Side-chain replacements in an antibody Fv directed at trigger factor

The starting design was an antibody Fv of 237 residues that took up no dependable position on its target in the model. That target was trigger factor from a bioreactor metagenome, and the sequence used may represent a single domain. Every structure and binding outcome described here was computed, and none was measured by experiment.

Target sequence: MVVEAVADAEKMEAADEDVETELKAMADQYKMEVDKLKEALRPENYAMVAQDIKMRKAVDFMFENAIVE

Starting design: VH: QVQLVQSGAEVKKPGASVKVSCRASGYILSADLISWVRQAPGQGLEWMGWILILGGLTDYSQKLQGRVTMTTDTSTNTVYMELRTLQSDDTAVYYCARSPYSPTGDSDNTGMAVWGQGTTVTVSS VL: DVVMTQSPLSLPVTLGQPASISCRSSQSLLDSNGNTRLNWFQQGPGQSPRRLIYKASNRSSGVPDRFSGSGSGTDFTLKISRVEAEDVGVYYCMQDEHIPYTFGGGTKVEIK

Backbone model:
Amino acid sequence: MVVEAVADAEKMEAADEDVETELKAMADQYKMEVDKLKEALRPENYAMVAQDIKMRKAVDFMFENAIVE
Amino acid sequence: QVQLVQSGAEVKKPGASVKVSCRASGYILSADLISWVRQAPGQGLEWMGWILILGGLTDYSQKLQGRVTMTTDTSTNTVYMELRTLQSDDTAVYYCARSPYSPTGDSDNTGMAVWGQGTTVTVSS
Amino acid sequence: DVVMTQSPLSLPVTLGQPASISCRSSQSLLDSNGNTRLNWFQQGPGQSPRRLIYKASNRSSGVPDRFSGSGSGTDFTLKISRVEAEDVGVYYCMQDEHIPYTFGGGTKVEIK
């Protein structure tokens, strides 16, 4: 996948702080307590969130660098 | 482009249960939220609850608490809504609707952006 | 529960003329990020609802620019600058700031 290849090539990663920020944003959007959302997380859910963050960083990088001058 | 495809029409007797499916064409991001909304004949829209794909968390309208269960099958990108102890006033078109999540805050990340085609459930004796 | 009150309940319109629909919420719809969580939907005859407007004033992709939303706090307006035949149907406002999510009672737009 091109997006994933870019993420790997640029060594994009999701830190625990990134995941924490993401979960707070999700909880706010869905009008729930962040602790309730965190209690539902299993390791696989955490990995999914981290992967989504990684992919979004790669997409943002591609968009910011696809300038035709 | 995400499409939501729902299961076909159902005719039920009072006291029975119905389970309606809603399958996403494409993929559902783990942060996406699927709401269920129903519309009785000639009436407005009534929110039934939502399911968050992440962790299978749900929140149901108080009116339906105890009678409704929403579940997900992530292997098939499908969510289910089951309504138990059906009565004639549960006759309605049942819709699923997707609220996408966006971490950037200002993009389209709210309010039932994509709707399924609806599933007519008729409860008659 | 947040009560969403729409007016008018029925709106007969003449093709090419403007139309305006009001929605009032019983509570503020302003979220912690400064967004107003008010949405507008159109449901044509025999169709699923289609979202027109999100966050009070943002047009959904593919929605014609004759549709516009405005308002903040508790008072909101959907405007159609020039009504076309395809605009018939029932219009609903909906808030997604407070659980449970609630809809207005609907405004039926008809060509007279």

Residues are numbered sequentially along each chain, not by an antibody convention. Each design was made from the best one so far, called the baseline, and compared with it.

1. The variant with heavy-chain Leu52His/Tyr101Leu behaved in the prediction as a compromised binder. The replacements put a polar ring in place of an aliphatic side chain in CDR-H2 and took an aromatic ring out of CDR-H3. Neither this design nor the baseline was placed reliably, so contacts could not explain the loss or assign it to either replacement. Both were dropped.

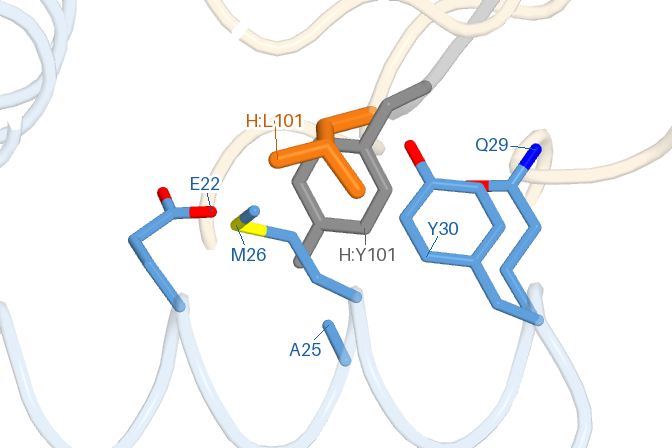
Heavy-chain Tyr101Leu, with the old side chain in gray, the new one in orange, and target Glu22, Ala25, Met26, Gln29 and Tyr30 in blue. In every panel, a dashed line is a polar contact in that particular model; the text follows the consensus of the predictions, so the two can differ.

2. For binding to the target, heavy-chain Pro100Ile/light-chain Asp31Tyr was predicted to be neutral. It lifted a proline's backbone constraint in CDR-H3 and traded a negative charge for an aromatic ring in CDR-L1. The position of the Fv remained uncertain, and the starting design stayed the baseline.

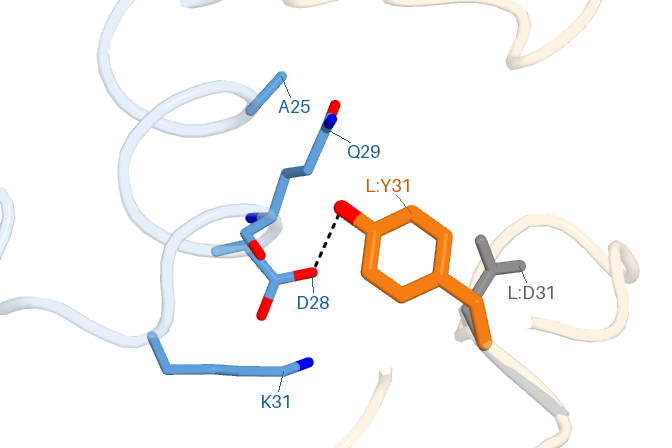
Light-chain Asp31Tyr beside target Ala25, Asp28, Gln29 and Lys31, with the old binder laid onto the new pose.

3. The modelled interaction between the target and the heavy-chain Pro100Ala variant was essentially unaffected. Alanine allows a backbone more freedom than proline does, but this change in CDR-H3 brought no settled binding arrangement. It was not kept.

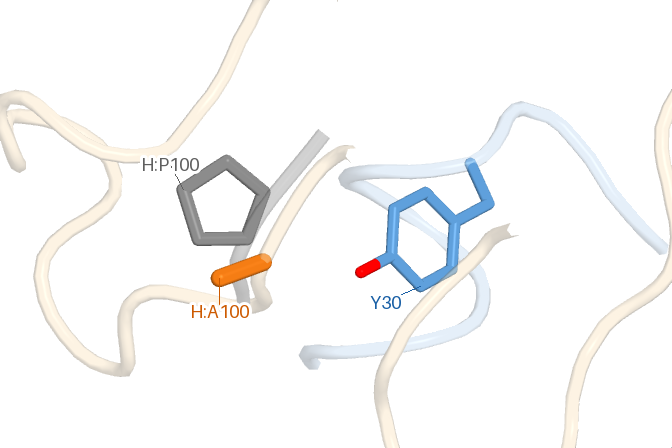
Heavy-chain Pro100Ala beside target Tyr30.

4. With heavy-chain Pro103Ser, the binder was predicted to hold the target about as firmly as before. Another CDR-H3 proline gave way, this time to a small polar residue. There were still no trustworthy contacts to interpret, and the proline was retained.

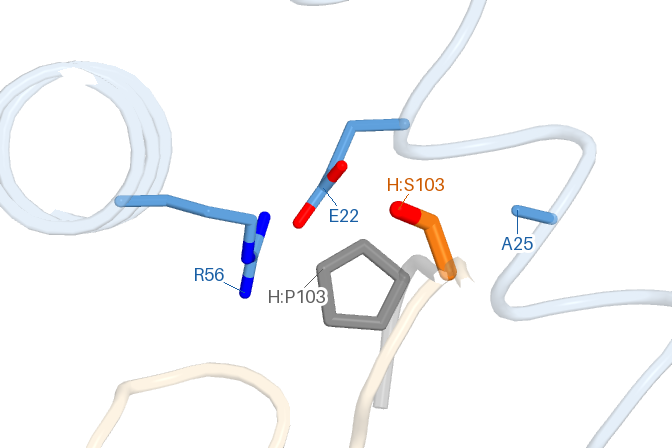
Heavy-chain Pro103Ser with target Glu22, Ala25 and Arg56.

5. Relative to the baseline, heavy-chain Asn109Gly did not appreciably alter the computed association with the target. Removing this amide side chain from CDR-H3 left the Fv without a defined site, and the replacement was set aside.

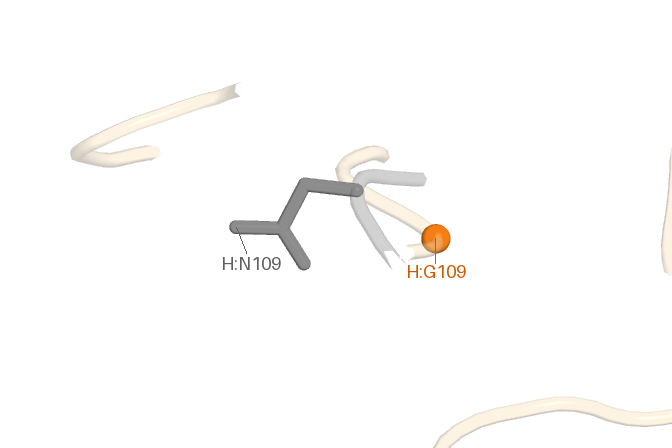
Heavy-chain Asn109Gly, with the old binder laid onto the new pose and no target residue near enough to be drawn.

6. Heavy-chain Ala31Lys was expected, from the calculation, to strengthen binding. The alanine design had lacked a reliable placement, whereas the lysine in CDR-H1 formed salt bridges with target Glu22 and Asp52, lay against target Met26 and made a backbone hydrogen bond to target Tyr30. A long, positively charged side chain can reach acidic groups while resting its methylenes on a nonpolar neighbor, which probably helped fix the Fv in place. The like charge of target Arg56 was close by, apparently at a tolerable cost. This design became the baseline.

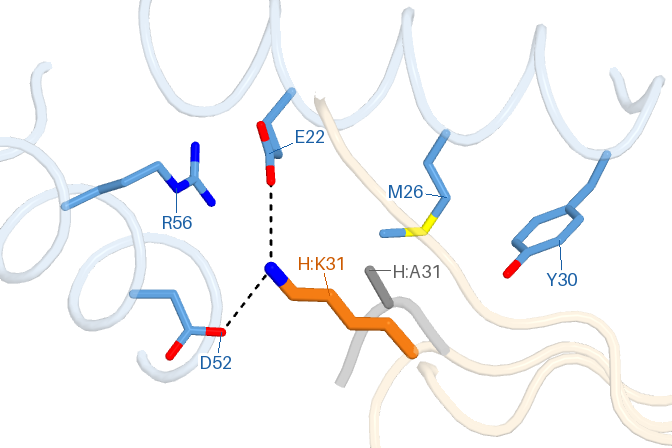
Heavy-chain Ala31Lys among target Glu22, Met26, Tyr30, Asp52 and Arg56.

7. The light-chain Asp96Gln variant behaved in the model as a binder equivalent to the baseline. Aspartate and glutamine alike only grazed target Lys31 from CDR-L3. Elsewhere, light-chain Arg37 gained a salt bridge with target Asp28 and contact with target Gln29. Against this, light-chain Asp31 came near the like charge of target Asp28, and some contacts lapsed, including that between heavy-chain Leu52 and target Met26. The shifts may have offset one another, and the replacement was not kept.

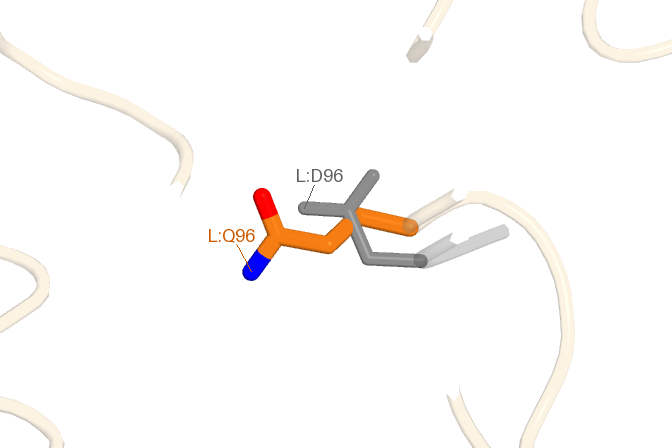
Light-chain Asp96Gln, with no target residue near enough to be drawn.

8. For predicted binding, heavy-chain Leu52Val/Asn109Gln was detrimental. In CDR-H2, leucine had rested against target Met26, Tyr30 and Met32, and the shorter valine no longer reached Met26. In CDR-H3, asparagine had met target Gln29 through close contact and a backbone hydrogen bond, whereas glutamine hardly engaged it. Hydrogen bonds from the backbone of heavy-chain Pro100 to target Tyr30 and from light-chain Ser32 to target Asp28 were also lost. Either replacement could have loosened the fit, and both were discarded.

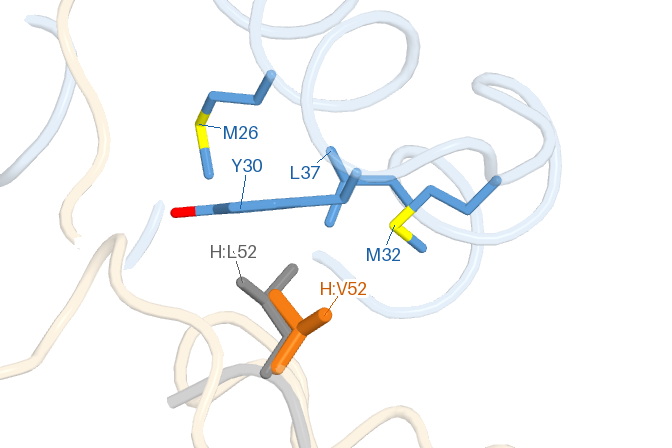
Heavy-chain Leu52Val with target Met26, Tyr30, Met32 and Leu37.

9. The computed interaction between the target and the heavy-chain Leu52Phe/Gly55Tyr variant suffered. In the baseline, the leucine sat against target Met26, Tyr30 and Met32, while the glycine skimmed target Ala40 and Asn45. With aromatic rings at both CDR-H2 positions, the Fv could no longer be placed with confidence. Crowding was a plausible cause, although the share of each ring was unknown. The baseline stood.

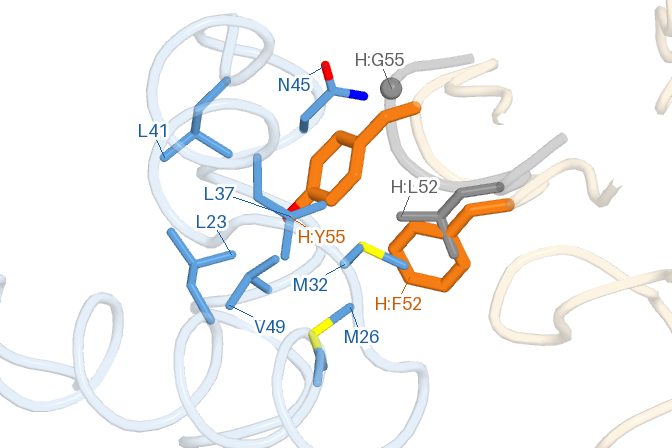
Heavy-chain Leu52Phe/Gly55Tyr with target Leu23, Met26, Met32, Leu37, Leu41, Asn45 and Val49.

10. With heavy-chain Tyr101Gly, the binder was predicted to hold the target less firmly. This CDR-H3 tyrosine had spread across target Glu22, Met26, Gln29 and Tyr30, with a hydrogen bond to Glu22 and a backbone hydrogen bond to Tyr30. Glycine kept only glancing contact with target Met26 and Tyr30, and heavy-chain Lys31, Ser99 and Pro100 lost backbone hydrogen bonds to the target. New contacts from heavy-chain Ser102 and Pro103 evidently did not compensate. The ring seemed both to cover the helix face and to steady its neighbors, and the tyrosine was retained.

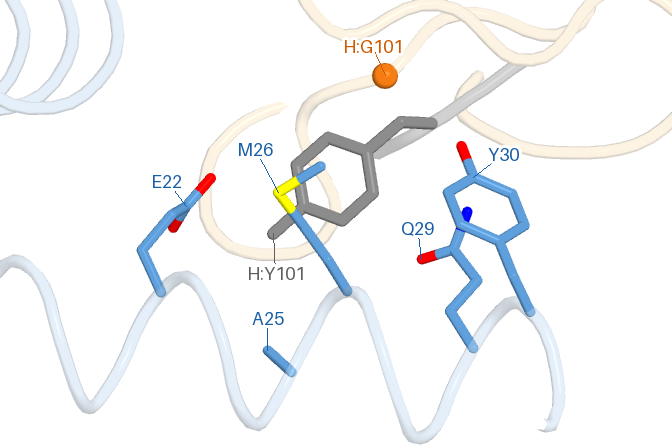
Heavy-chain Tyr101Gly with target Glu22, Ala25, Met26, Gln29 and Tyr30.

11. Relative to the baseline, heavy-chain Ser30Phe strengthened the modelled association with the target. Serine in CDR-H1 had touched only target Met48, whereas phenylalanine extended over Met48, Val49 and Asp52 of that helix. The adjacent heavy-chain Lys31 also settled against target Glu22. Heavy-chain Pro100 and Tyr101 lost hydrogen bonds to target Tyr30 and Glu22, respectively, and heavy-chain Pro103 drew away from target Arg56. Covering more nonpolar surface probably outweighed these losses, and the design became the baseline.

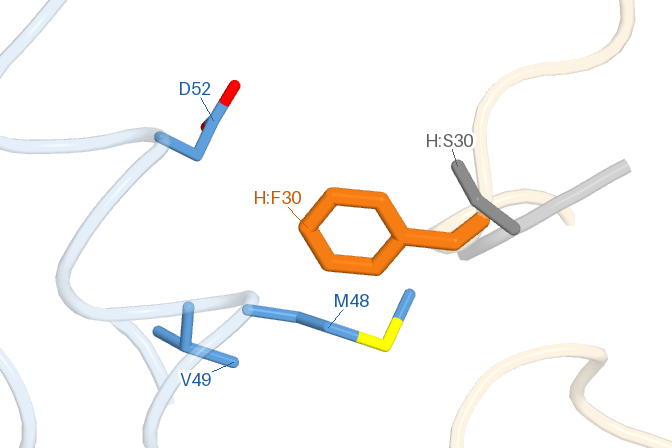
Heavy-chain Ser30Phe with target Met48, Val49 and Asp52.

12. The prediction for heavy-chain Thr110Gly was that it left binding much the same. The CDR-H3 threonine had made no lasting contact with the target, and glycine merely brushed target Gln29. Light-chain Arg37 lost its hydrogen bond to the backbone of that glutamine, with little apparent consequence. The replacement was not carried forward.

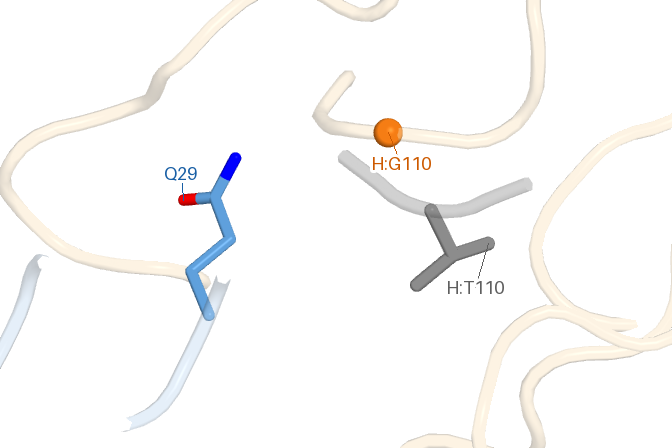
Heavy-chain Thr110Gly beside target Gln29.

13. The variant with heavy-chain Leu52Asp/light-chain Asp31Ser behaved in the prediction as a severely compromised binder. The Fv lost its defined position altogether. The light-chain aspartate in CDR-L1 had only grazed target Lys31, whereas the CDR-H2 leucine had nestled among target Met26, Tyr30 and Met32. Burying a carboxylate among such nonpolar groups is costly, which made the heavy-chain replacement the likelier cause, though it was not tested alone. Both were rejected.

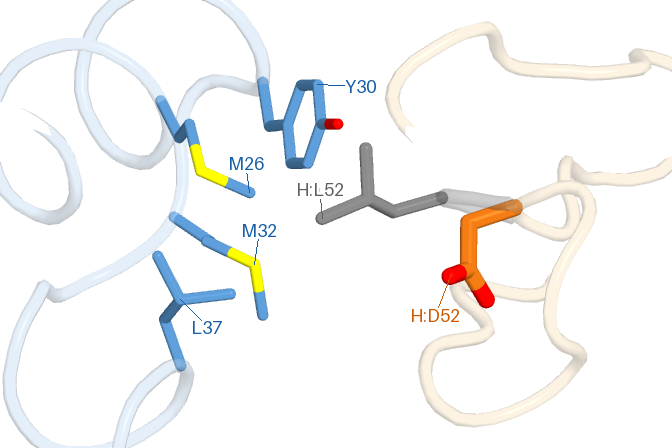
Heavy-chain Leu52Asp with target Met26, Tyr30, Met32 and Leu37.

14. For binding to the target, heavy-chain Asn109Tyr was computed to be neutral. The CDR-H3 asparagine had made a backbone hydrogen bond to target Gln29, which the tyrosine scarcely touched. That bond therefore appeared dispensable in this setting, and the larger ring found no new surface to cover. The asparagine stayed.

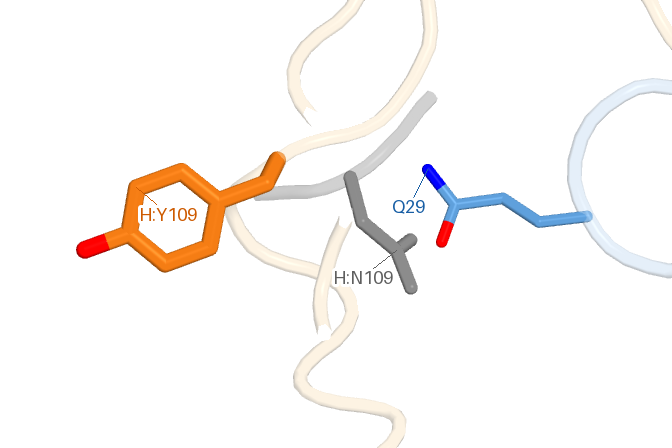
Heavy-chain Asn109Tyr beside target Gln29.

15. The predicted interaction between the target and the heavy-chain Pro100Ala/light-chain Tyr101Arg variant benefited. Alanine in CDR-H3 kept the proline's backbone hydrogen bond to target Gln29, and arginine in CDR-L3 bonded to the backbone of target Tyr30 as the tyrosine had. The contacts thus did not explain the gain. Heavy-chain Pro100Ala alone had been neutral in design 3, but that Fv had no settled position, so the comparison could not establish the arginine as the cause. Both replacements entered the baseline.

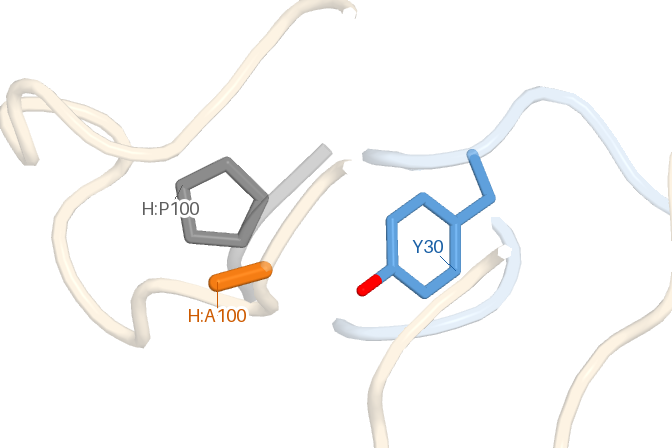
Heavy-chain Pro100Ala with target Tyr30.

16. With heavy-chain Ile53Thr, the binder held the target more firmly in the model. Neither residue made steady contact with the target, so the interface offered no direct explanation. The position lay in CDR-H2 between heavy-chain Leu52 and Leu54, and a smaller, more polar side chain may have suited the loop that presented them. The replacement was kept.

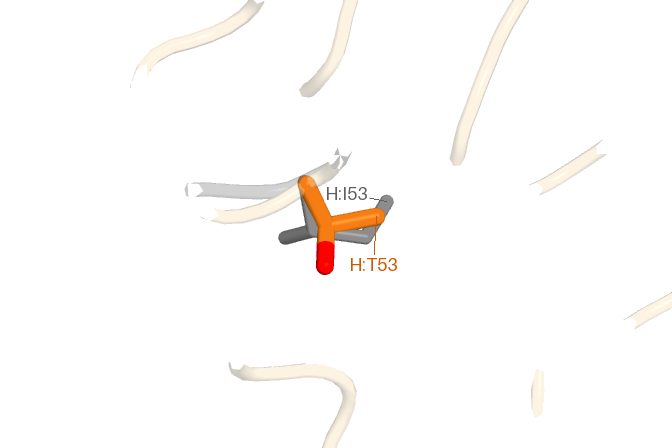
Heavy-chain Ile53Thr, with no target residue near enough to be drawn.

The best design overall was design 16, which carried heavy-chain Ser30Phe/Ala31Lys/Ile53Thr/Pro100Ala and light-chain Tyr101Arg. It was predicted to bind far better than the starting design, and its interface was modelled with moderate confidence.

Final design: VH: QVQLVQSGAEVKKPGASVKVSCRASGYILFKDLISWVRQAPGQGLEWMGWILTLGGLTDYSQKLQGRVTMTTDTSTNTVYMELRTLQSDDTAVYYCARSAYSPTGDSDNTGMAVWGQGTTVTVSS VL: DVVMTQSPLSLPVTLGQPASISCRSSQSLLDSNGNTRLNWFQQGPGQSPRRLIYKASNRSSGVPDRFSGSGSGTDFTLKISRVEAEDVGVYYCMQDEHIPRTFGGGTKVEIK

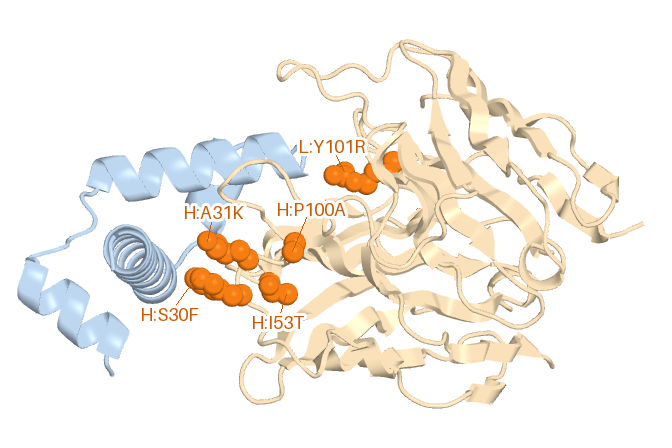
The whole final complex, with the target in pale blue, the binder in pale orange and the side chains that differ from the start as orange spheres.

The predictions favored a binder that covered the nonpolar faces of the target's helices and matched the charges beside them. In CDR-H1, this meant a lysine at heavy-chain position 31 to bridge target Glu22 and Asp52, and an aromatic ring at position 30 to lie over target Met48 and Val49. In CDR-H3, it meant keeping the broad ring of heavy-chain Tyr101 along the helix from target Glu22 to Tyr30. Heavy-chain Leu33, Trp50, Leu52, Leu54 and Leu57 together covered a largely hydrophobic surface that included target Met26, Tyr30, Met32, Leu37, Leu41 and Val49, although only Leu52 of this group was varied.

Polar contacts completed the modelled site. Heavy-chain Ser99, Tyr101 and Ser102 made backbone hydrogen bonds to target Gln29 or Tyr30. Light-chain Asn33 bonded to target Asp28, light-chain Glu97 paired with target Lys31, and light-chain Arg37 and Arg101 bonded to the target backbone. The predictions also favored heavy-chain Thr53, and heavy-chain Ala100 together with light-chain Arg101, for reasons the contacts did not reveal.

The predictions argued against stripping the ring from heavy-chain Tyr101 and against disturbing heavy-chain Leu52. Designs with histidine, valine or phenylalanine in place of that leucine fared worse, and the one with aspartate far worse, though each carried a second replacement. Single replacements at the fringe of the interface, at light-chain position 96 and heavy-chain positions 109 and 110, brought no predicted gain.